Designing a nanobody against a Cytophagia heme biosynthesis enzyme

A phenylalanine projects from a helix of the target, an enzyme of heme biosynthesis from Cytophagia, with an arginine, two aspartates and a lysine farther along the same helix. Every structure here is computed, and every verdict on binding is a prediction from a modeled interface, not a measurement.

The target, possibly one domain of the enzyme: MNTQRIEMLKKLVLEDPNDPFYPYALALEYLHTQRAEAMFILRDVMDKHSDYLPSYYQAGLLSIEFGQLEEGQAILEKGIALAQKQNDRKALNELQSLLENI

The starting binder, a nanobody: QVQLVETGGGLVQAGGSLRLSCVASGGTSSIESVGWFRQAPGKERDFVAGIVEDDGNTYYQDSVKGRFTISRDNAKNTVYLQMNSLKPEDTAVYYCKAYLKSRSSSTYTPDVWGRGTLVTVSS

Predicted complex (target, then binder):
């Protein structure tokens, strides 16, 4: 975990609150040591920025790891639909693979 | 607009229990989720537990899982943190945070913090 990067990202979240990348990147910094907080941030990113595709893979995976399989499946299905709408074949394959390996 | 007030902190012996309350007022229908955080002396504020309003799903930091329970009473606009089997390392100021729903006509609505309530666990 990189304390300096986390503090920089927290600052960027406040300075540019409409850019979903900064809270998404903050969640990624928490994945190893504060997975519950990472999930909570990703839930918020999906709510505020529903077309921000990167959040769906990580949120789906974390939901499954927390034992919330129905939530994880629902998130991944939303991500799959979004990847199809955006014509993002790489993301689509990654999301489908995760859903199939539940 | 949305305001949060924490109550229920105090001094308790190790092994004891406390229940914290986060009472929300002002535009409470805009609350998407509520998280509890804590800050021990000389440490950064750490996530403890969270609850999502839409589906009731809960999330717990590993160090509190099995000992703490987050719950809500929507009739009272209150989110609770039941803290059992308390340890001296749980000593901290506990804060609640409300995450607010996005509106299609709005660009940004700031999330809201409470003022905090002190929990001291003595050995």
């Amino acid at each position: 975990m990189n304390t300096q990067r986390i503090e920089m990202l927290k600052k960027l979240v406040l300075e540019d609150p409409n850019d979903p990348f900064y809270p998404y990147a903050l969640a990624l910094e928490y994945l190893h040591t504060q997975r519950a907080e990472a999930m909570f941030i990703l839930r918020d990113v999906m709510d505020k920025h529903s077309d921000y595709l990167p959040s769906y893979y990580q949120a789906g995976l974390l939901s499954i790891e927390f034992g919330q399989l129905e939530e994880g499946q629902a998130i991944l299905e939303k991500g799959i639909a979004l990847a199809q709408k955006q014509n993002d074949r790489k993301a689509l394959n990654e999301l489908q693979s995760l859903l199939e390996n539940i | 607009q949305v305001q949060l007030v924490e109550t229920g902190g105090g001094l308790v012996q190790a092994g004891g229990s406390l229940r914290l309350s986060c009472v929300a007022s002002g535009g409470t229908s805009s609350i998407e989720s509520v998280g509890w955080f804590r800050q021990a002396p000389g440490k950064e504020r750490d996530f403890v537990a969270g609850i999502v309003e839409d589906d009731g799903n809960t999330y717990y930091q590993d160090s509190v899982k099995g000992r703490f329970t987050i719950s809500r009473d929507n009739a009272k606009n209150t989110v609770y943190l039941q803290m059992n089997s308390l340890k001296p390392e749980d000593t901290a100021v506990y804060y609640c945070k409300a995450y607010l729903k996005s509106r299609s006509s709005s660009t940004y609505t700031p999330d809201v913090w409470g003022r905090g309530t002190l929990v001291t666990v003595s050995s």

Residues are numbered sequentially along each chain, without an antibody numbering scheme. Each variant is made from, and compared with, the best design so far, called the reference.

1. Would Val34Ile with Tyr59Lys be expected to raise or lower binding? Lower it greatly, most likely. In the reference, Tyr59 of binder loop CDR2 lies against target Met39 and Phe40 and hydrogen-bonds to Arg43 and Glu71, while Val34 of CDR1 only grazes Phe40. The variant cannot be placed reliably on the target. Losing the tyrosine is the likelier cause, though the mutations are not separated.

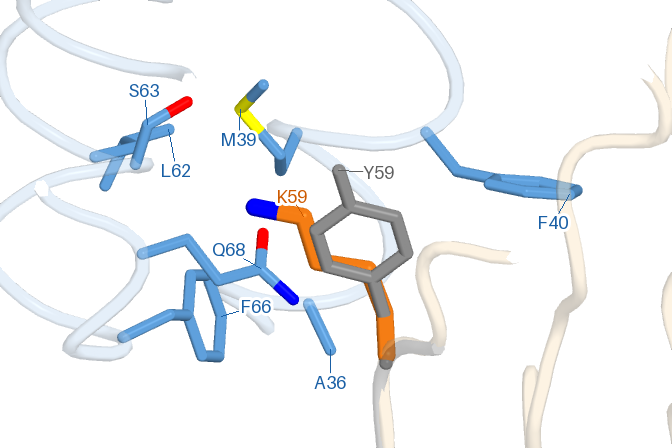
Tyr59Lys overlaid on the reference pose near target Met39, Phe40 and Phe66, with the old side chain gray, the new one orange and target residues blue. In every panel, a dashed line is a polar contact in that particular model; the discussion ignores those that don't recur across predictions.

2. Is the Tyr59Thr variant predicted to bind better or worse than the reference? Far worse. No dependable binding arrangement emerges. Threonine keeps a hydroxyl, but is probably too short to fill the ring's space or reach target Arg43 and Glu71.

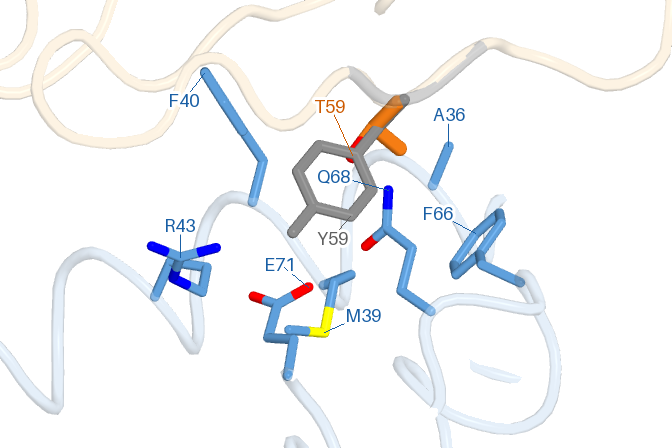
Tyr59Thr overlaid on the reference pose near target Met39, Phe40, Arg43 and Glu71.

3. Does Gly50Glu with Ile51Asn raise, lower or preserve predicted binding? It lowers it sharply. Both original CDR2 residues lightly touch target Phe40, and the variant has no convincing fit. A carboxylate may be hard to accommodate beside that nonpolar ring, although Asn51 could contribute.

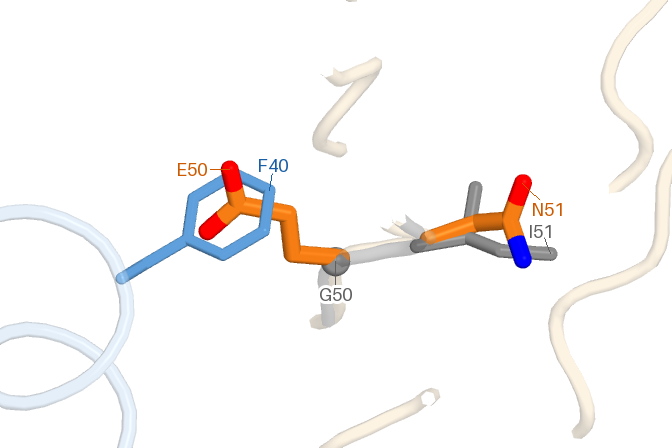
Gly50Glu and Ile51Asn overlaid on the reference pose beside target Phe40.

4. Is the variant with Val52Gly and Asp55Ser expected to bind worse? Yes, much worse. In CDR2, Val52 rests against target Phe40 and Arg43, and Asp55 forms a salt bridge with Arg43 despite lying near acidic Glu71. The variant's position is uncertain, plausibly because it gives up both packing and charge pairing around the arginine.

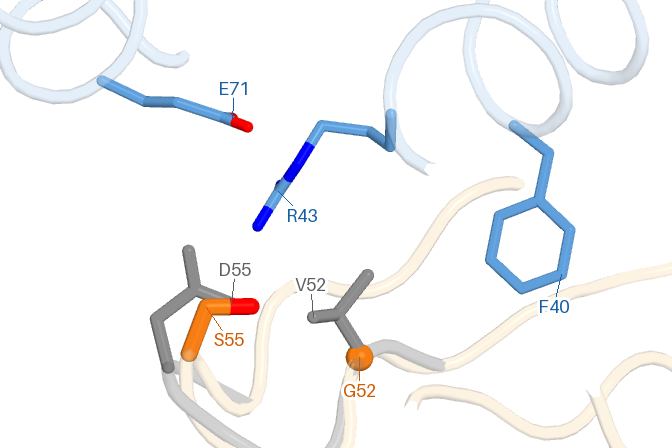
Val52Gly and Asp55Ser overlaid on the reference pose near target Phe40, Arg43 and Glu71.

5. Is the effect of Gly50Arg on predicted affinity positive, negative or null? Strongly negative. Binder Gly50 just brushes target Phe40, and replacing it alone is enough to leave no reliable complex. Since glutamate also appears here in a poor variant, the likely problem is bulk or buried charge of either sign.

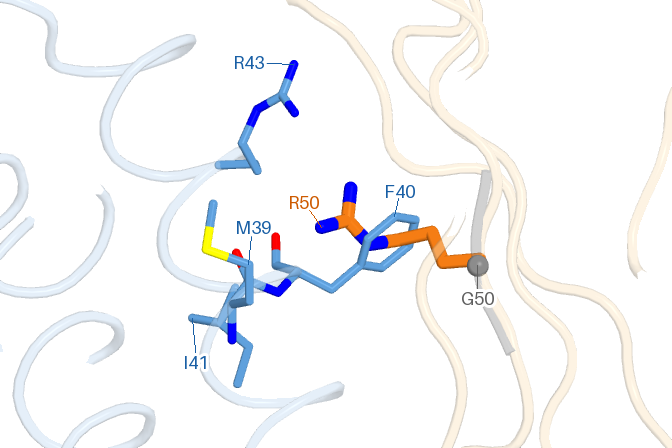
Gly50Arg overlaid on the reference pose near target Met39, Phe40, Ile41 and Arg43.

6. Would Tyr59Phe be expected to raise or lower binding? Lower it, most likely by a wide margin. The binder's ring still meets target Met39 and Phe40 and adds Gln68, but the hydrogen bonds to Arg43 and Glu71 vanish. Only the hydroxyl is removed, so, taken with threonine, this suggests that the site needs a hydroxyl held at a ring's length.

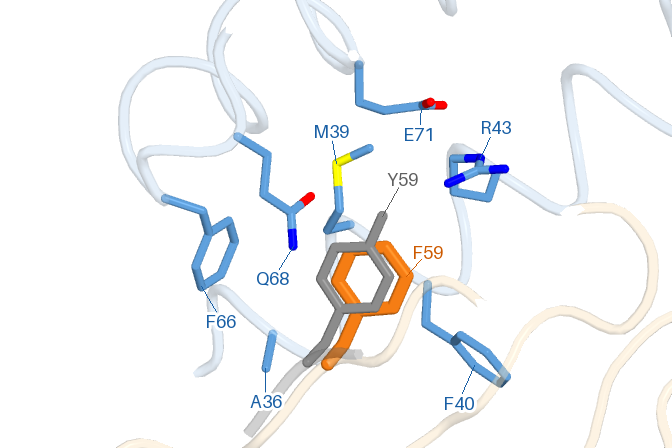
Tyr59Phe among target Met39, Phe40, Arg43, Gln68 and Glu71.

7. Is the Tyr99Gln variant predicted to bind better or worse? Better, and it becomes the reference. In CDR3, glutamine sits against target Phe40 and Asp44, as tyrosine does. Elsewhere, binder Asn57 gains packing with target Glu71, and binder Glu32 is no longer close to the like-charged Asp47. However, binder Tyr59 loses its packing with Phe40, and binder Asp111 its salt bridge to target Lys48. A slimmer, flexible amide may suit this partly nonpolar, partly acidic spot, but the mixed changes do not clearly explain the gain.

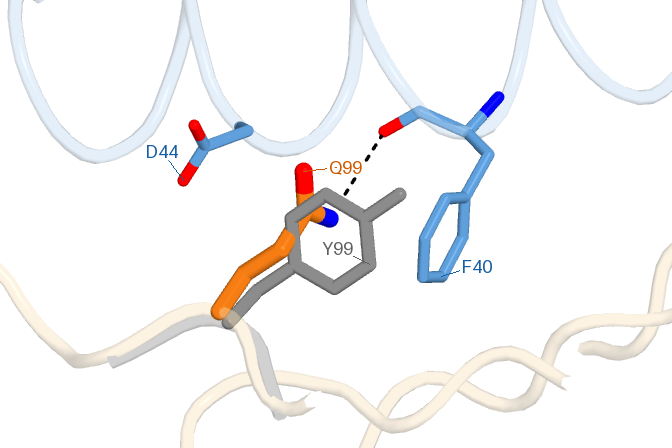
Tyr99Gln beside target Phe40 and Asp44.

8. Does Gly35Asn with Lys101Gly raise, lower or preserve modeled binding? It lowers it greatly. In the reference, Gly35 of CDR1 skims target Phe40, and Lys101 of CDR3 skims target Asp47. The variant finds no trustworthy placement. Asparagine may crowd the ring, while glycine may loosen CDR3 and removes a positive charge near an acidic surface.

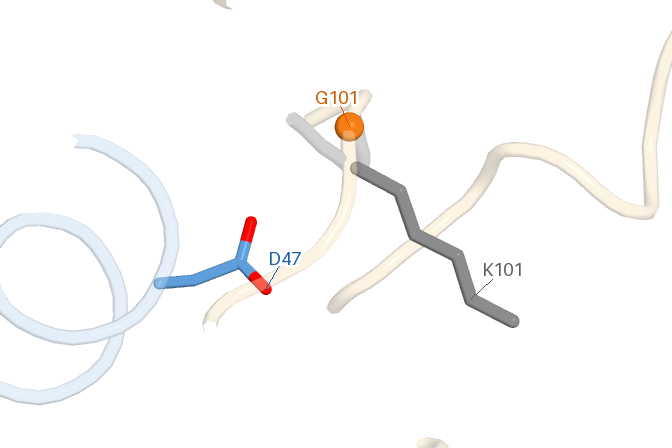
Lys101Gly overlaid on the reference pose beside target Asp47.

9. Is the variant with Asp54Ser and Gln99Arg expected to bind worse? Yes, far worse. Binder Arg99 gains a salt bridge to target Asp44 but loses the Phe40 packing that both tyrosine and glutamine provide. Position 54 of CDR2 goes from no steady contact to a faint one with target Arg43, and binder Glu32 again approaches Asp47. Covering Phe40 may matter more than the new charge pair, though Ser54 cannot be ruled out.

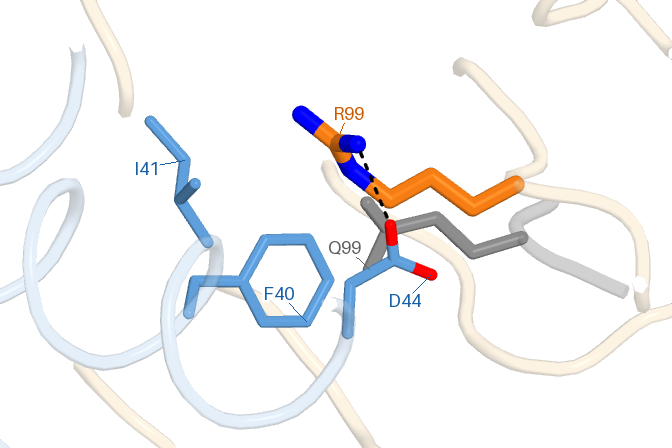
Gln99Arg near target Phe40, Ile41 and Asp44.

10. Is the effect of Gly35Phe with Tyr59Glu on computed affinity positive, negative or null? Strongly negative. Binder Tyr59 now nestles among target Ala36, Met39, Arg43, Phe66 and Glu71, keeping its hydrogen bonds, whereas the variant yields no credible complex. Glutamate would bring negative charge toward Glu71, and a ring at binder position 35 could collide with target Phe40.

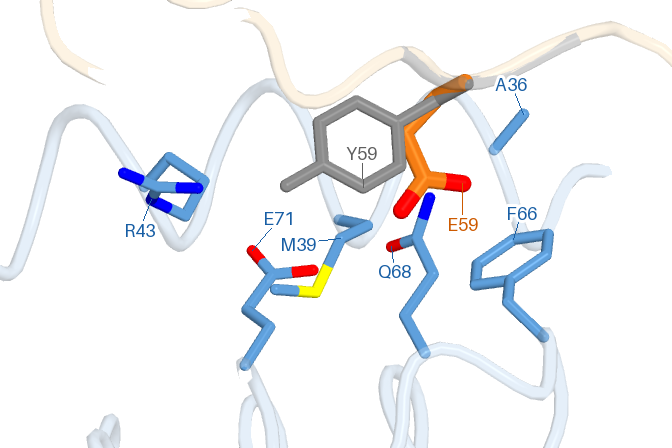
Tyr59Glu overlaid on the reference pose near target Met39, Arg43, Phe66 and Glu71.

11. Would Glu32Tyr with Asp111Ser be expected to raise or lower binding? Lower it, most likely. Both mutations remove binder acids near target Asp44. In CDR1, Tyr32 keeps the contact with target Asp47, leans on Arg43 and hydrogen-bonds to its backbone, while Ser111 of CDR3 makes no lasting contact. These changes look favorable, so the contacts do not explain the loss.

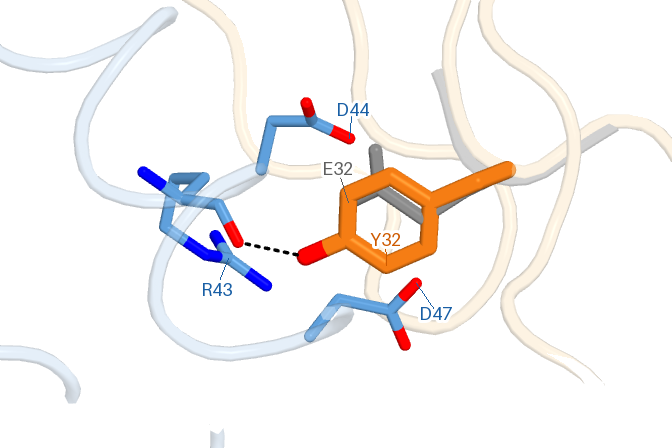
Glu32Tyr near target Arg43, Asp44 and Asp47.

12. Is the variant with Ser33Phe and Gly35Arg predicted to bind better or worse? Much worse. In CDR1, Ser33 sits against target Phe40 and Gly35 grazes it. With both enlarged, the binder has no reliable placement, presumably because the new side chains fill space that the target's ring needs.

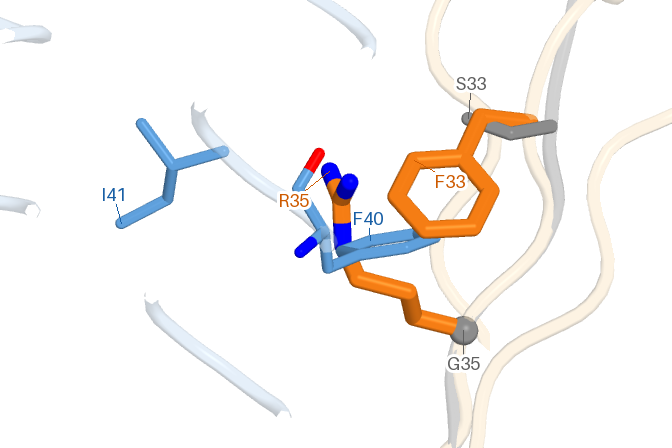
Ser33Phe and Gly35Arg overlaid on the reference pose beside target Phe40 and Ile41.

13. Does Ile51Lys raise, lower or preserve predicted binding? It roughly preserves it, and the reference stays. Either CDR2 residue makes only glancing contact with target Phe40, though binder Glu32 comes near Asp47 again in the variant. The side chain probably points away from the interface, which hints that Gly50Glu is the more damaging mutation in variant 3.

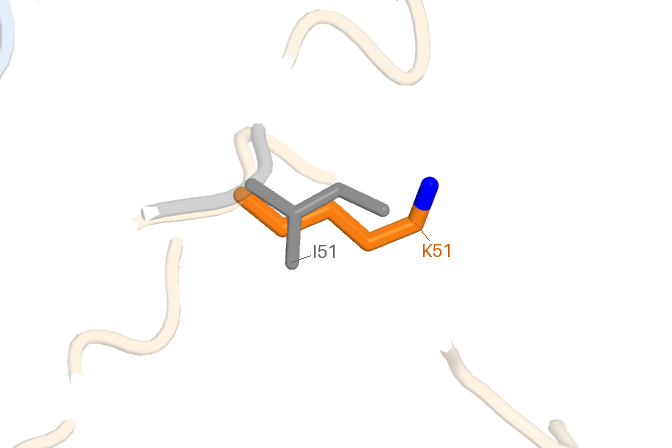
Ile51Lys, with no target residue close enough to be drawn.

14. Is the variant with Glu32Asn and Glu53Leu expected to bind worse? No, better, and both mutations join Gln99 in the new reference. Binder Asn32 still rests against target Asp47 without putting a negative charge near Asp44. Position 53 of CDR2 has no steady contact before or after, and binder Asn57 loses its hydrogen bond to target Glu71. Reduced repulsion is a plausible reason, but neither mutation is tested alone, and variant 11 shows that removing acids is not always enough.

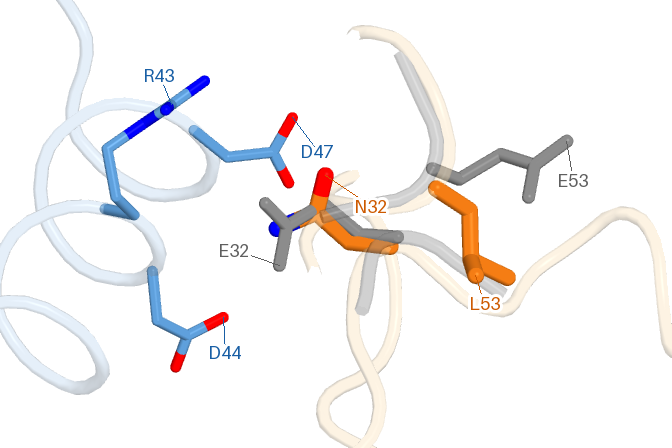
Glu32Asn and Glu53Leu with target Arg43, Asp44 and Asp47.

15. Is the effect of Asn32Tyr with Tyr108Asp on predicted affinity positive, negative or null? Negative. Binder Tyr32 keeps the Asp47 contact and adds packing and hydrogen bonds with target Arg43. In CDR3, however, Tyr108 lies against target Pro17 and Lys48 and makes a backbone hydrogen bond with Asn18, whereas Asp108 hardly reaches Pro17 and Asn18. Binder Ser102 gains packing with Asp47, but binder Tyr59 loses packing with Glu71, and Gln99 a hydrogen bond to the backbone of Phe40. Losing the ring at 108 may explain the drop, although Tyr32 now appears in two poorer variants.

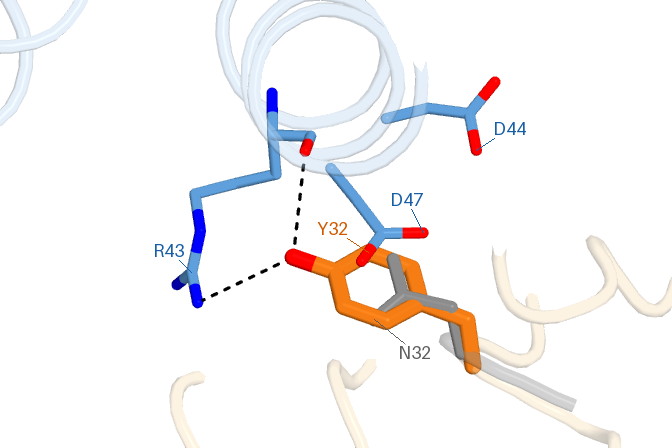
Asn32Tyr near target Arg43, Asp44 and Asp47.

16. Would Val34Tyr with Gly35Asp be expected to raise or lower binding? Lower it steeply, most likely. Both original CDR1 residues only brush target Phe40, and the variant cannot be positioned with confidence. Crowding at 35 would fit every replacement tried there, though a bulky Tyr34 might also disturb the nanobody's fold.

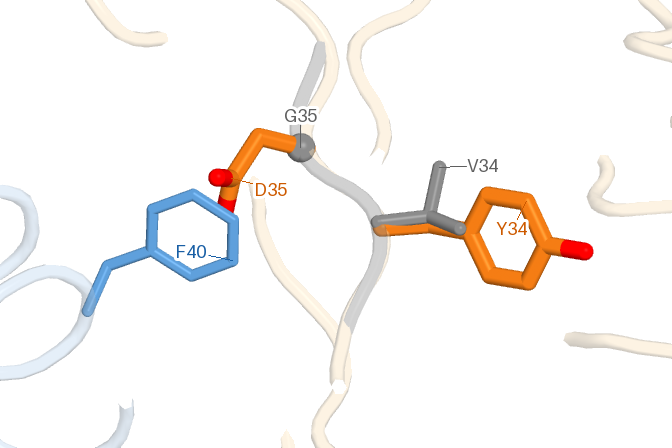
Val34Tyr and Gly35Asp overlaid on the reference pose beside target Phe40.

The best design is variant 14, carrying Glu32Asn, Glu53Leu and Tyr99Gln. Its interface is modeled with confidence, and it is predicted to bind far better than the start.

Its sequence: QVQLVETGGGLVQAGGSLRLSCVASGGTSSINSVGWFRQAPGKERDFVAGIVLDDGNTYYQDSVKGRFTISRDNAKNTVYLQMNSLKPEDTAVYYCKAQLKSRSSSTYTPDVWGRGTLVTVSS

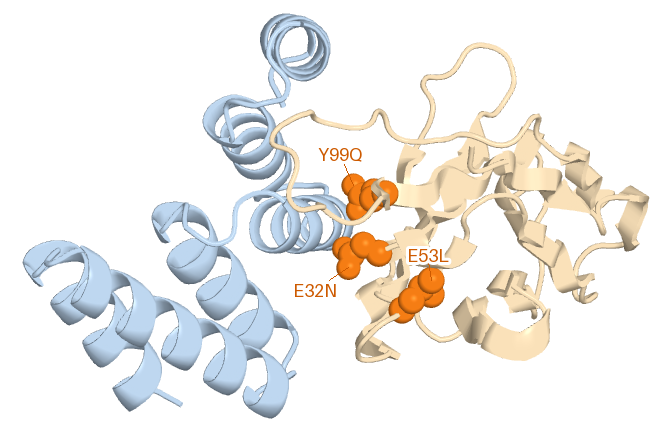
The final complex, with the target pale blue, the binder pale orange and the side chains from Glu32Asn, Glu53Leu and Tyr99Gln as orange spheres.

The predictions favor a binder that surrounds target Phe40 without crowding it. Binder Ser33, Gln99 and framework Phe37 and Phe47 supply the packing, while Gly35 and Gly50 appear to leave room. Position 59 calls for tyrosine, whose hydroxyl reaches target Arg43 and Glu71. Nonpolar Val52 and acidic Asp55 are worth keeping together against that arginine, as is aromatic Tyr108 against target Pro17 and Lys48.

Facing target Asp44 and Asp47, the predictions favor neutral amides at binder positions 99 and 32, with firmer evidence for 99. They argue against replacing Tyr59 or putting larger or charged residues at 35 and 50. Arg99 and Tyr32, each tested only alongside another mutation, also look best avoided despite the new bonds they form.